User: The target is the archaeal divalent-cation tolerance protein CutA: MEETICVIQTTLPGDWIDAMVGEWCFLLVDKGLTKCVHRSRIASTYSWQGEIVSEGEWRIQCKVSPAKKQALIEEIKSVHPYDLPMILVTQAESTAEYADWINRE

The starting design is an 81-residue minibinder: RSHRHRKSMLSWVLRLTKNVVERLIRKNPDKEGQFQAIKARYTAKFEAARGDDAKLQALFREQLYEFQRVDPTYEVDDDNQ

Here is the predicted structure of the unmutated complex.
Amino acid sequence: MEETICVIQTTLPGDWIDAMVGEWCFLLVDKGLTKCVHRSRIASTYSWQGEIVSEGEWRIQCKVSPAKKQALIEEIKSVHPYDLPMILVTQAESTAEYADWINRE
Amino acid sequence: RSHRHRKSMLSWVLRLTKNVVERLIRKNPDKEGQFQAIKARYTAKFEAARGDDAKLQALFREQLYEFQRVDPTYEVDDDNQ
Repeated sequence: MEETICVIQTTLPGDWIDAMVGEWCFLLVDKGLTKCVHRSRIASTYSWQGEIVSEGEWRIQCKVSPAKKQALIEEIKSVHPYDLPMILVTQAESTAEYADWINRE
Repeated sequence: RSHRHRKSMLSWVLRLTKNVVERLIRKNPDKEGQFQAIKARYTAKFEAARGDDAKLQALFREQLYEFQRVDPTYEVDDDNQ
């Protein structure tokens, strides 16, 4: 049994209220694509078209099995409010019990 | 901005409502009519609020509490504590 899980992060618009973000996240869990989604308000600073922009966003962090990684990526793309969302994929070591729970059907 | 384009808030409240209603009906098939009636009433309210993103979201939250009245086990995320 592997102790490896995947972590997928994206952002949602900072002007969305918690109720909307919560239902968006709930959809991913309800479809069985991820078992654990954390959301937090963040401050983002970035460069775009010659300007430096600073704004609030929601950071979304999904814990997902390697087997479901690609399916989750495709779903996030499909239901994302942005045309070109940031989607970061990382592998992580986890405790054996937590990885087993994430990876279990 | 950094994310280029966004779909309208109206499209998002409608889409998320559809997902919530489908989920609630799956859990409570005998209450389908009640969930659909709430959805229909709020669809009209959403259309009337087109272009007012804050109003649209307030209505979406209000609708979730109406769903909760039909199924009290439905939890509404609300950071108005």

How does it sit on the target?

Model: The structures and binding outcomes here are all computed predictions, not measurements. The binder's first helix lays M9, V13 and L16 against the target's M20, and W12 against the target's W16, W24 and V79 to P81. Further along, its R23 and R26 form salt bridges with target E23 and D30, respectively.

From the third helix, Q57 hydrogen-bonds to the target backbone at D15 and I17, while F60 covers target M20 and E23. The binder's N-terminal loop runs beside target P81 to D83, and in its C-terminal loop D77 pairs with target R39.

User: What happens with the binder substitutions R1V and R6H?

Model: Predicted affinity is about the same, so the starting design remains the current lead. H6 gives up arginine's salt bridge to target D15 and hydrogen-bonds to target P81 and D83, while V1 meets target Y46. The binder's H5 and K7 lose their backbone hydrogen bonds, so the loop seems to exchange one set of contacts for a comparable one.

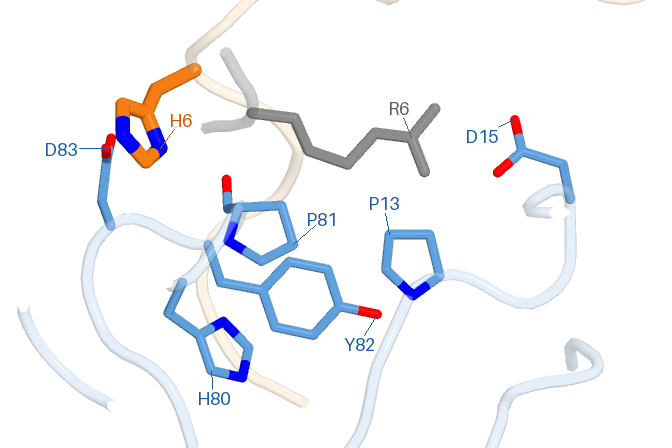
R6H near target D15, P81 and D83, with the old side chain gray, the new one orange and target residues blue. In every panel, a dashed line is a polar contact in that particular model; the discussion ignores those that don't recur across predictions.

User: And R4E with R6A?

Model: This candidate ties with the current lead in silico and is not kept. The bridge to target D15 goes again, and E4 sits near a like charge, target D83. However, E4 and A6 take over the backbone bonds to target D83 and P81, and binder R1 pairs with target E57, which may compensate.

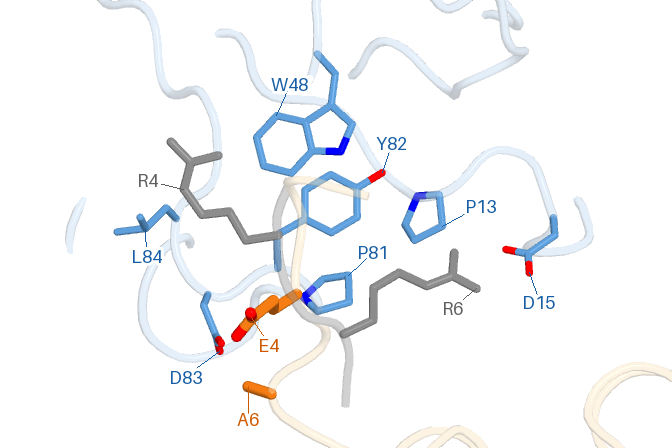
R4E and R6A with target D15, W48, P81 and D83.

User: How about R23L with D77Y?

Model: Predicted binding is essentially unchanged, and the current lead stays. The salt bridges to target E23 and R39 disappear. L23 still touches target F26, while Y77 lies against target D18, G22 and E23 and makes a backbone hydrogen bond to target A19. The new packing may balance the lost charge pairs.

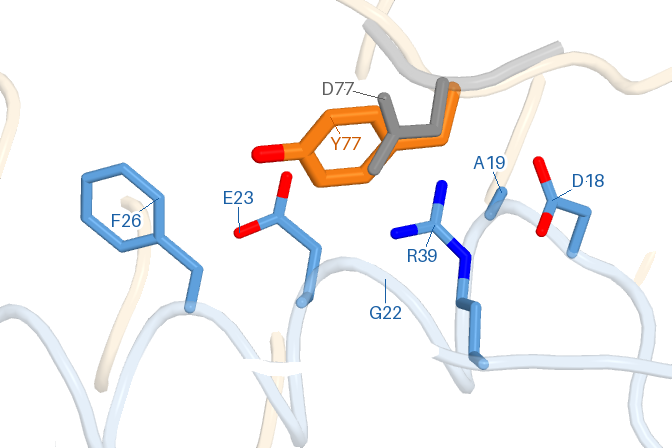
D77Y among target D18, A19, G22, E23 and R39.

User: What do H5L and D77F do?

Model: They are predicted to strengthen binding, and this candidate becomes the current lead. F77 trades a salt bridge for broad contact with target D18, G22, E23, F26 and R39, plus a backbone bond to target A19. Glycine has no side chain, so G22 plausibly leaves room for a ring against the target helix. L5 loses histidine's hold on target D83, making F77 the likelier contributor, though neither substitution is tested alone.

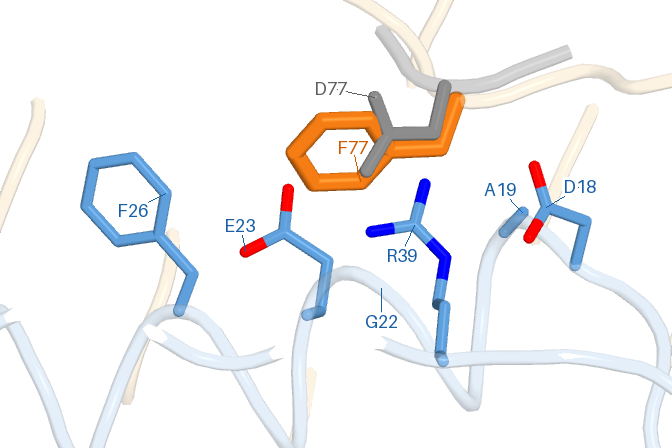
D77F among target D18, G22, E23, F26 and R39.

User: From there, what about R4M and W12I?

Model: Predicted affinity hardly moves, so neither is carried forward. In the current lead, R4 forms salt bridges with target E55 and E57, whereas M4 finds no lasting partner. I12 keeps target W16 and P81 but no longer reaches V79 and H80. The binder's K7 gains bonds to the target backbone at S78 and H80, perhaps making up the difference.

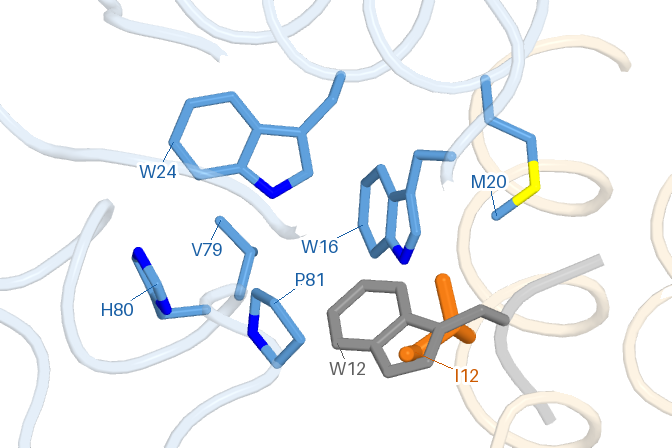
W12I beside target W16, V79, H80 and P81.

User: How does L16V with Q57I fare?

Model: It underperforms badly in silico and is dropped. The shorter V16 leaves target M20 and W24 and touches E23 instead. I57 retains contact with target I17, but lacks the amide that bonded to the target backbone at D15 and I17. Either loss could matter, and both new residues are beta-branched, a shape that often suits helices less well.

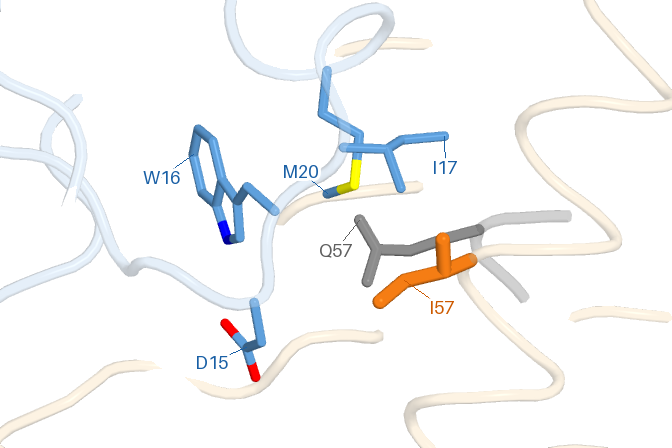
Q57I beside target D15, W16, I17 and M20.

User: What about H3I and E75W?

Model: Predicted affinity is lower, so the current lead stands. Binder position 3 shifts from target W48 to Y82. E75 only grazes target E23, and W75 finds no stable contact. An exposed tryptophan may be unhelpful, but the contacts do not clearly explain the decline.

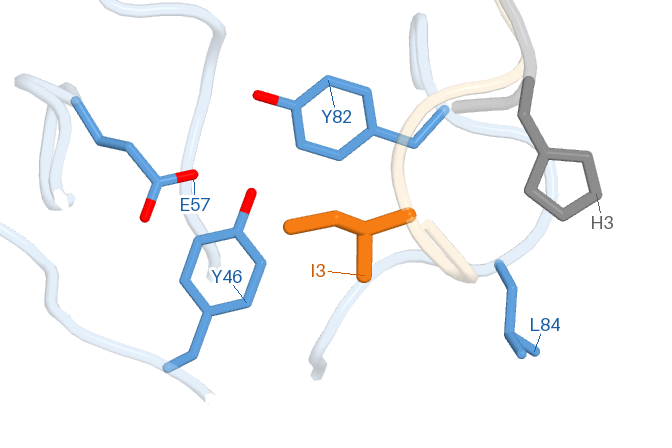
H3I near target Y46, E57 and Y82, with the old binder overlaid on the new pose.

User: And H3K with R6N?

Model: The pair makes no appreciable difference to predicted binding and is set aside. K3 keeps target W48 and adds a hydrogen bond to target Y46 and a salt bridge to E55. N6 bonds to the target backbone from H80 to Y82, a region that R6 only brushes in the current lead. Extra contacts from this loop apparently need not bring a benefit.

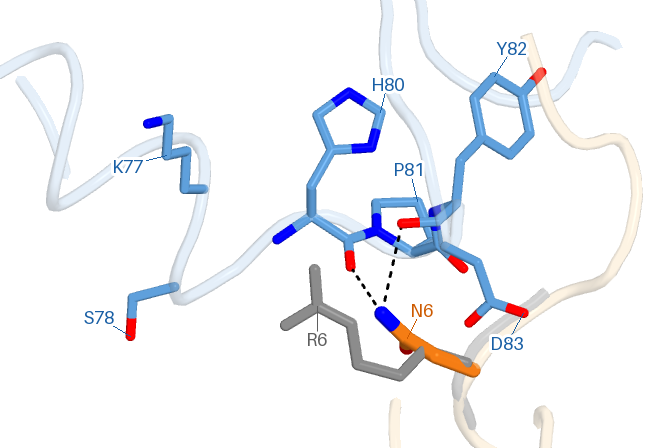
R6N beside target H80, P81, Y82 and D83.

User: What comes of Y74K and F77T?

Model: They are predicted to impair binding and are not kept. K74 replaces a hydrogen bond to target E23 with a salt bridge. T77 hydrogen-bonds to target D18 and R39, but the ring's broad packing and the backbone bond to target A19 are gone. This suggests that polar contacts replace the ring poorly, although K74 may share the cost.

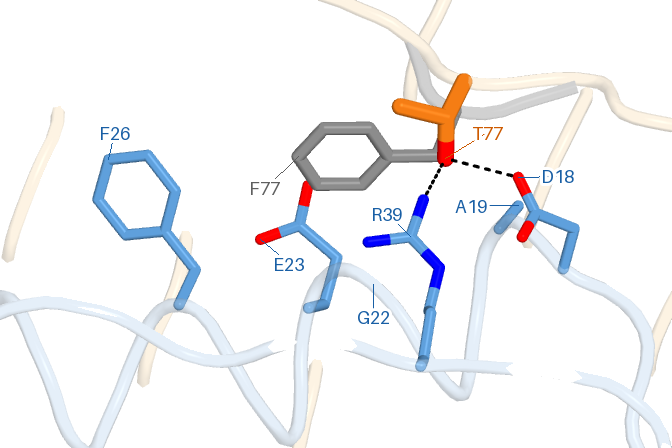
F77T among target D18, A19, G22, F26 and R39.

User: How about D78M with D79N?

Model: This candidate underperforms the current lead in silico. M78 gains a backbone hydrogen bond to target D18. N79 removes a negative charge near that same aspartate, but also loses most contact with it and the salt bridge to target R41. Those losses may outweigh the relief from repulsion.

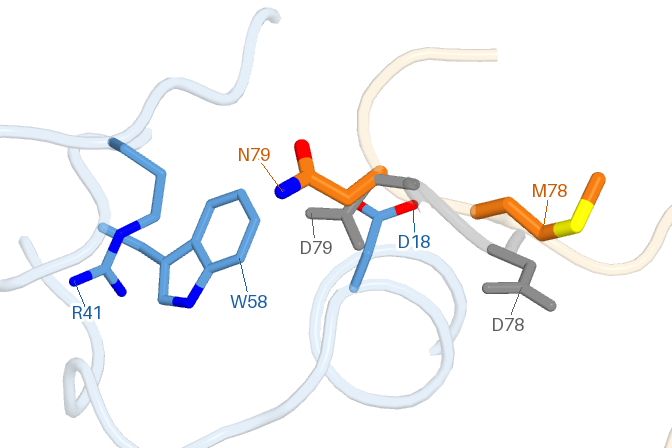
D78M and D79N with target D18, R41 and W58.

User: What do W12L and N19M change?

Model: Computed binding stays level, and the current lead is retained. L12 holds target W16 and P81 while releasing V79 and H80, and binder K7 again picks up target H80. M19 keeps target L27 and extends to K31. Small packing losses elsewhere, including binder L16 against target M20, may offset these gains.

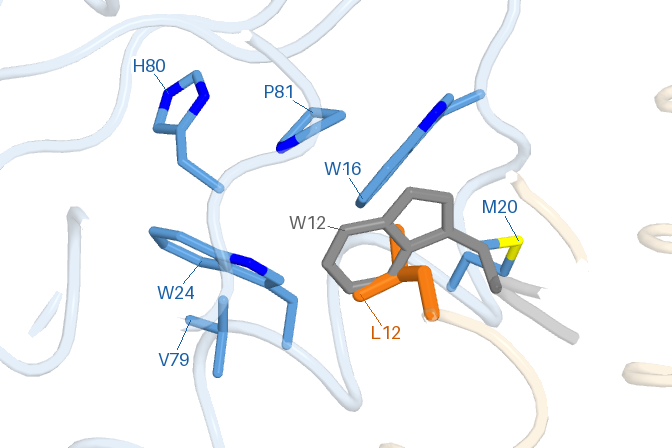
W12L beside target W16, V79, H80 and P81.

User: And V13Q with R23H?

Model: Predicted affinity is far lower, so both are discarded. Q13 still touches target M20, but puts a polar amide against a hydrophobic side chain. H23 keeps target F26 and hydrogen-bonds to D30, losing the salt bridge to target E23. The R23L candidate also loses that bridge without a net penalty, which casts suspicion on Q13, though D77Y could be masking a cost there.

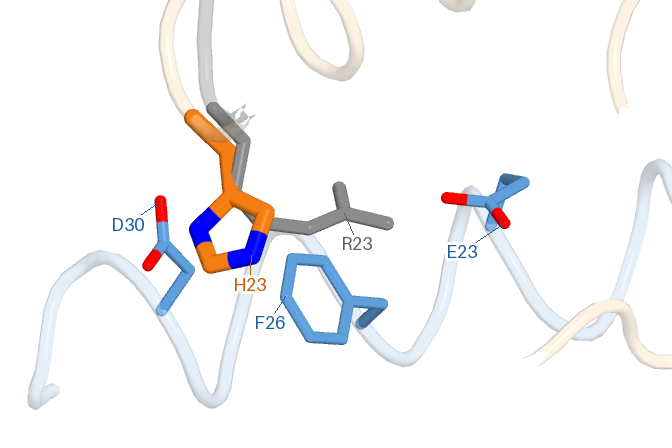
R23H with target E23, F26 and D30.

User: What about L16Y and Q57V?

Model: These are predicted to weaken binding sharply, leaving the current lead in place. Y16 touches target E23, W24 and L27 but loses M20, as does binder V13. V57 packs against target I17 and M20 without glutamine's hydrogen bonds. Both candidates that alter positions 16 and 57 together thus suffer heavily, suggesting a need for leucine's fit, glutamine's amide or both.

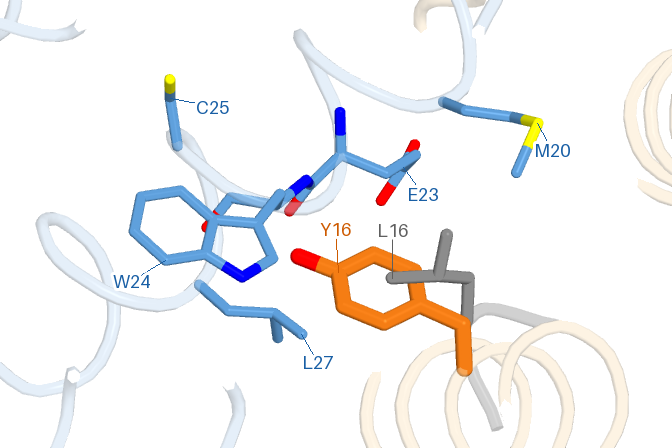
L16Y among target M20, E23, W24 and L27.

User: How do Q57R and L64K compare with the current lead?

Model: They underperform in silico and are not adopted. R57 keeps the bond to the backbone of target D15, but loses the one to I17 and the packing against target W16 and M20. K64 gains a salt bridge to target E23 and a bond to the A19 backbone, where leucine makes little contact. That seems insufficient to cover the losses, which include binder D79's bridge to target R41.

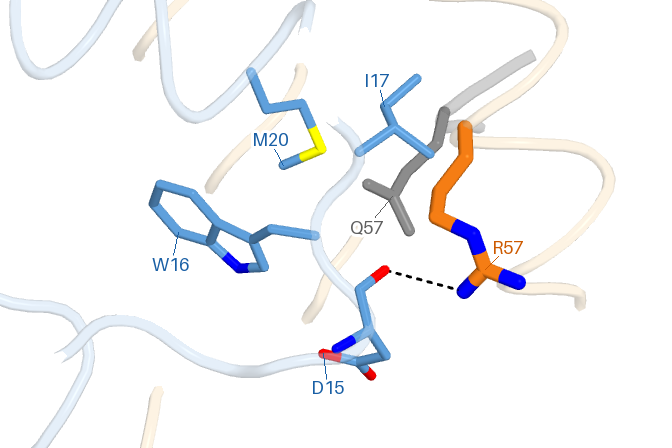
Q57R beside target D15, W16, I17 and M20.

User: What happens with L5F and M9S?

Model: The pair is predicted to impair binding, so the current lead holds. F5, like leucine, only skims target P81 to D83. The small, polar S9 loses methionine's contact with target M20, which is the more plausible cause.

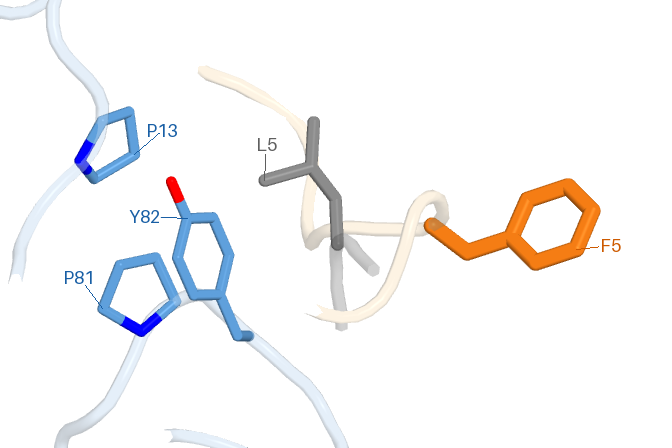
L5F near target P13, P81 and Y82.

User: And R1Y with R4L?

Model: Predicted affinity is lower, and neither is kept. Y1 gains a backbone bond to target Y46 and contact with Y82. L4 rests on target W48, giving up arginine's salt bridges to target E55 and E57. Yet the R4M candidate loses those bridges with no net change, so they do not explain this result on their own.

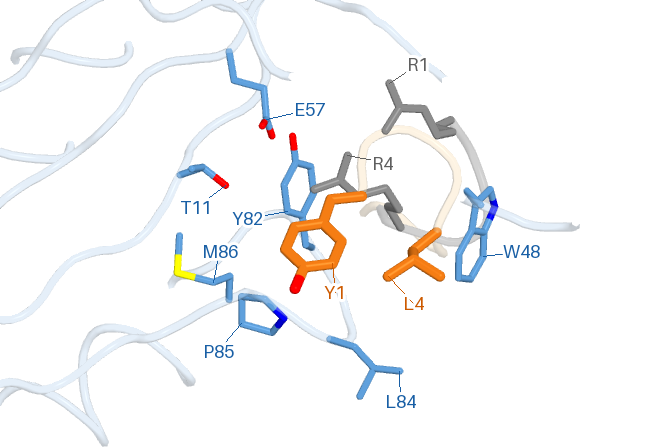
R1Y and R4L near target W48, E57 and Y82, with the old binder overlaid on the new pose.

User: What about W12M and R15M?

Model: This candidate outperforms the current lead in silico and replaces it. M12 keeps target W16 and P81, while M15 settles against target V79, which arginine only grazes. Binder K7 bonds to the target backbone at S78 and H80, although contacts with target R39 and R41 are lost. K7 makes similar gains in the neutral I12 and L12 candidates, so covering target V79 with M15 may be the difference, but the two methionines are not tested separately.

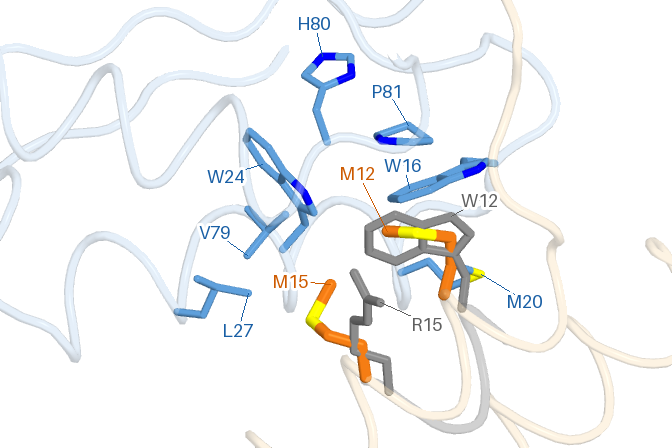
W12M and R15M with target W16, V79, H80 and P81.

User: Which design is best overall?

Model: The one carrying H5L, W12M, R15M and D77F, whose predicted affinity is far higher than the starting design's and whose interface is modelled with confidence: RSHRLRKSMLSMVLMLTKNVVERLIRKNPDKEGQFQAIKARYTAKFEAARGDDAKLQALFREQLYEFQRVDPTYEVFDDNQ

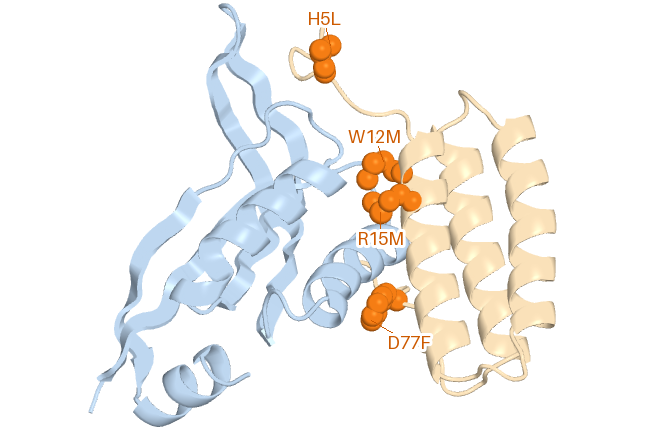
The final complex, with the target pale blue, the binder pale orange and side chains that differ from the start as orange spheres.

User: What does this target want from a binder?

Model: Because the substitutions come in pairs, individual roles are inferred. The predictions favor a hydrophobic cluster around target M20, made by binder M9, V13, L16 and F60, alongside Q57, whose amide bonds to the target backbone. They also favor an aromatic ring at binder position 77, lying over target G22, and methionines at 12 and 15 against target W16, P81 and V79. Binder R23, R26 and Y74 supply partners for the target's acidic E23 and D30.

The binder's N-terminal loop tolerates several substitutions, though not all, and added contacts there bring no reliable gain. The predictions argue against polar residues at binder positions 9 and 13, resizing L16, replacing Q57, trading the ring at 77 for a small polar group, and removing D78 and D79 together.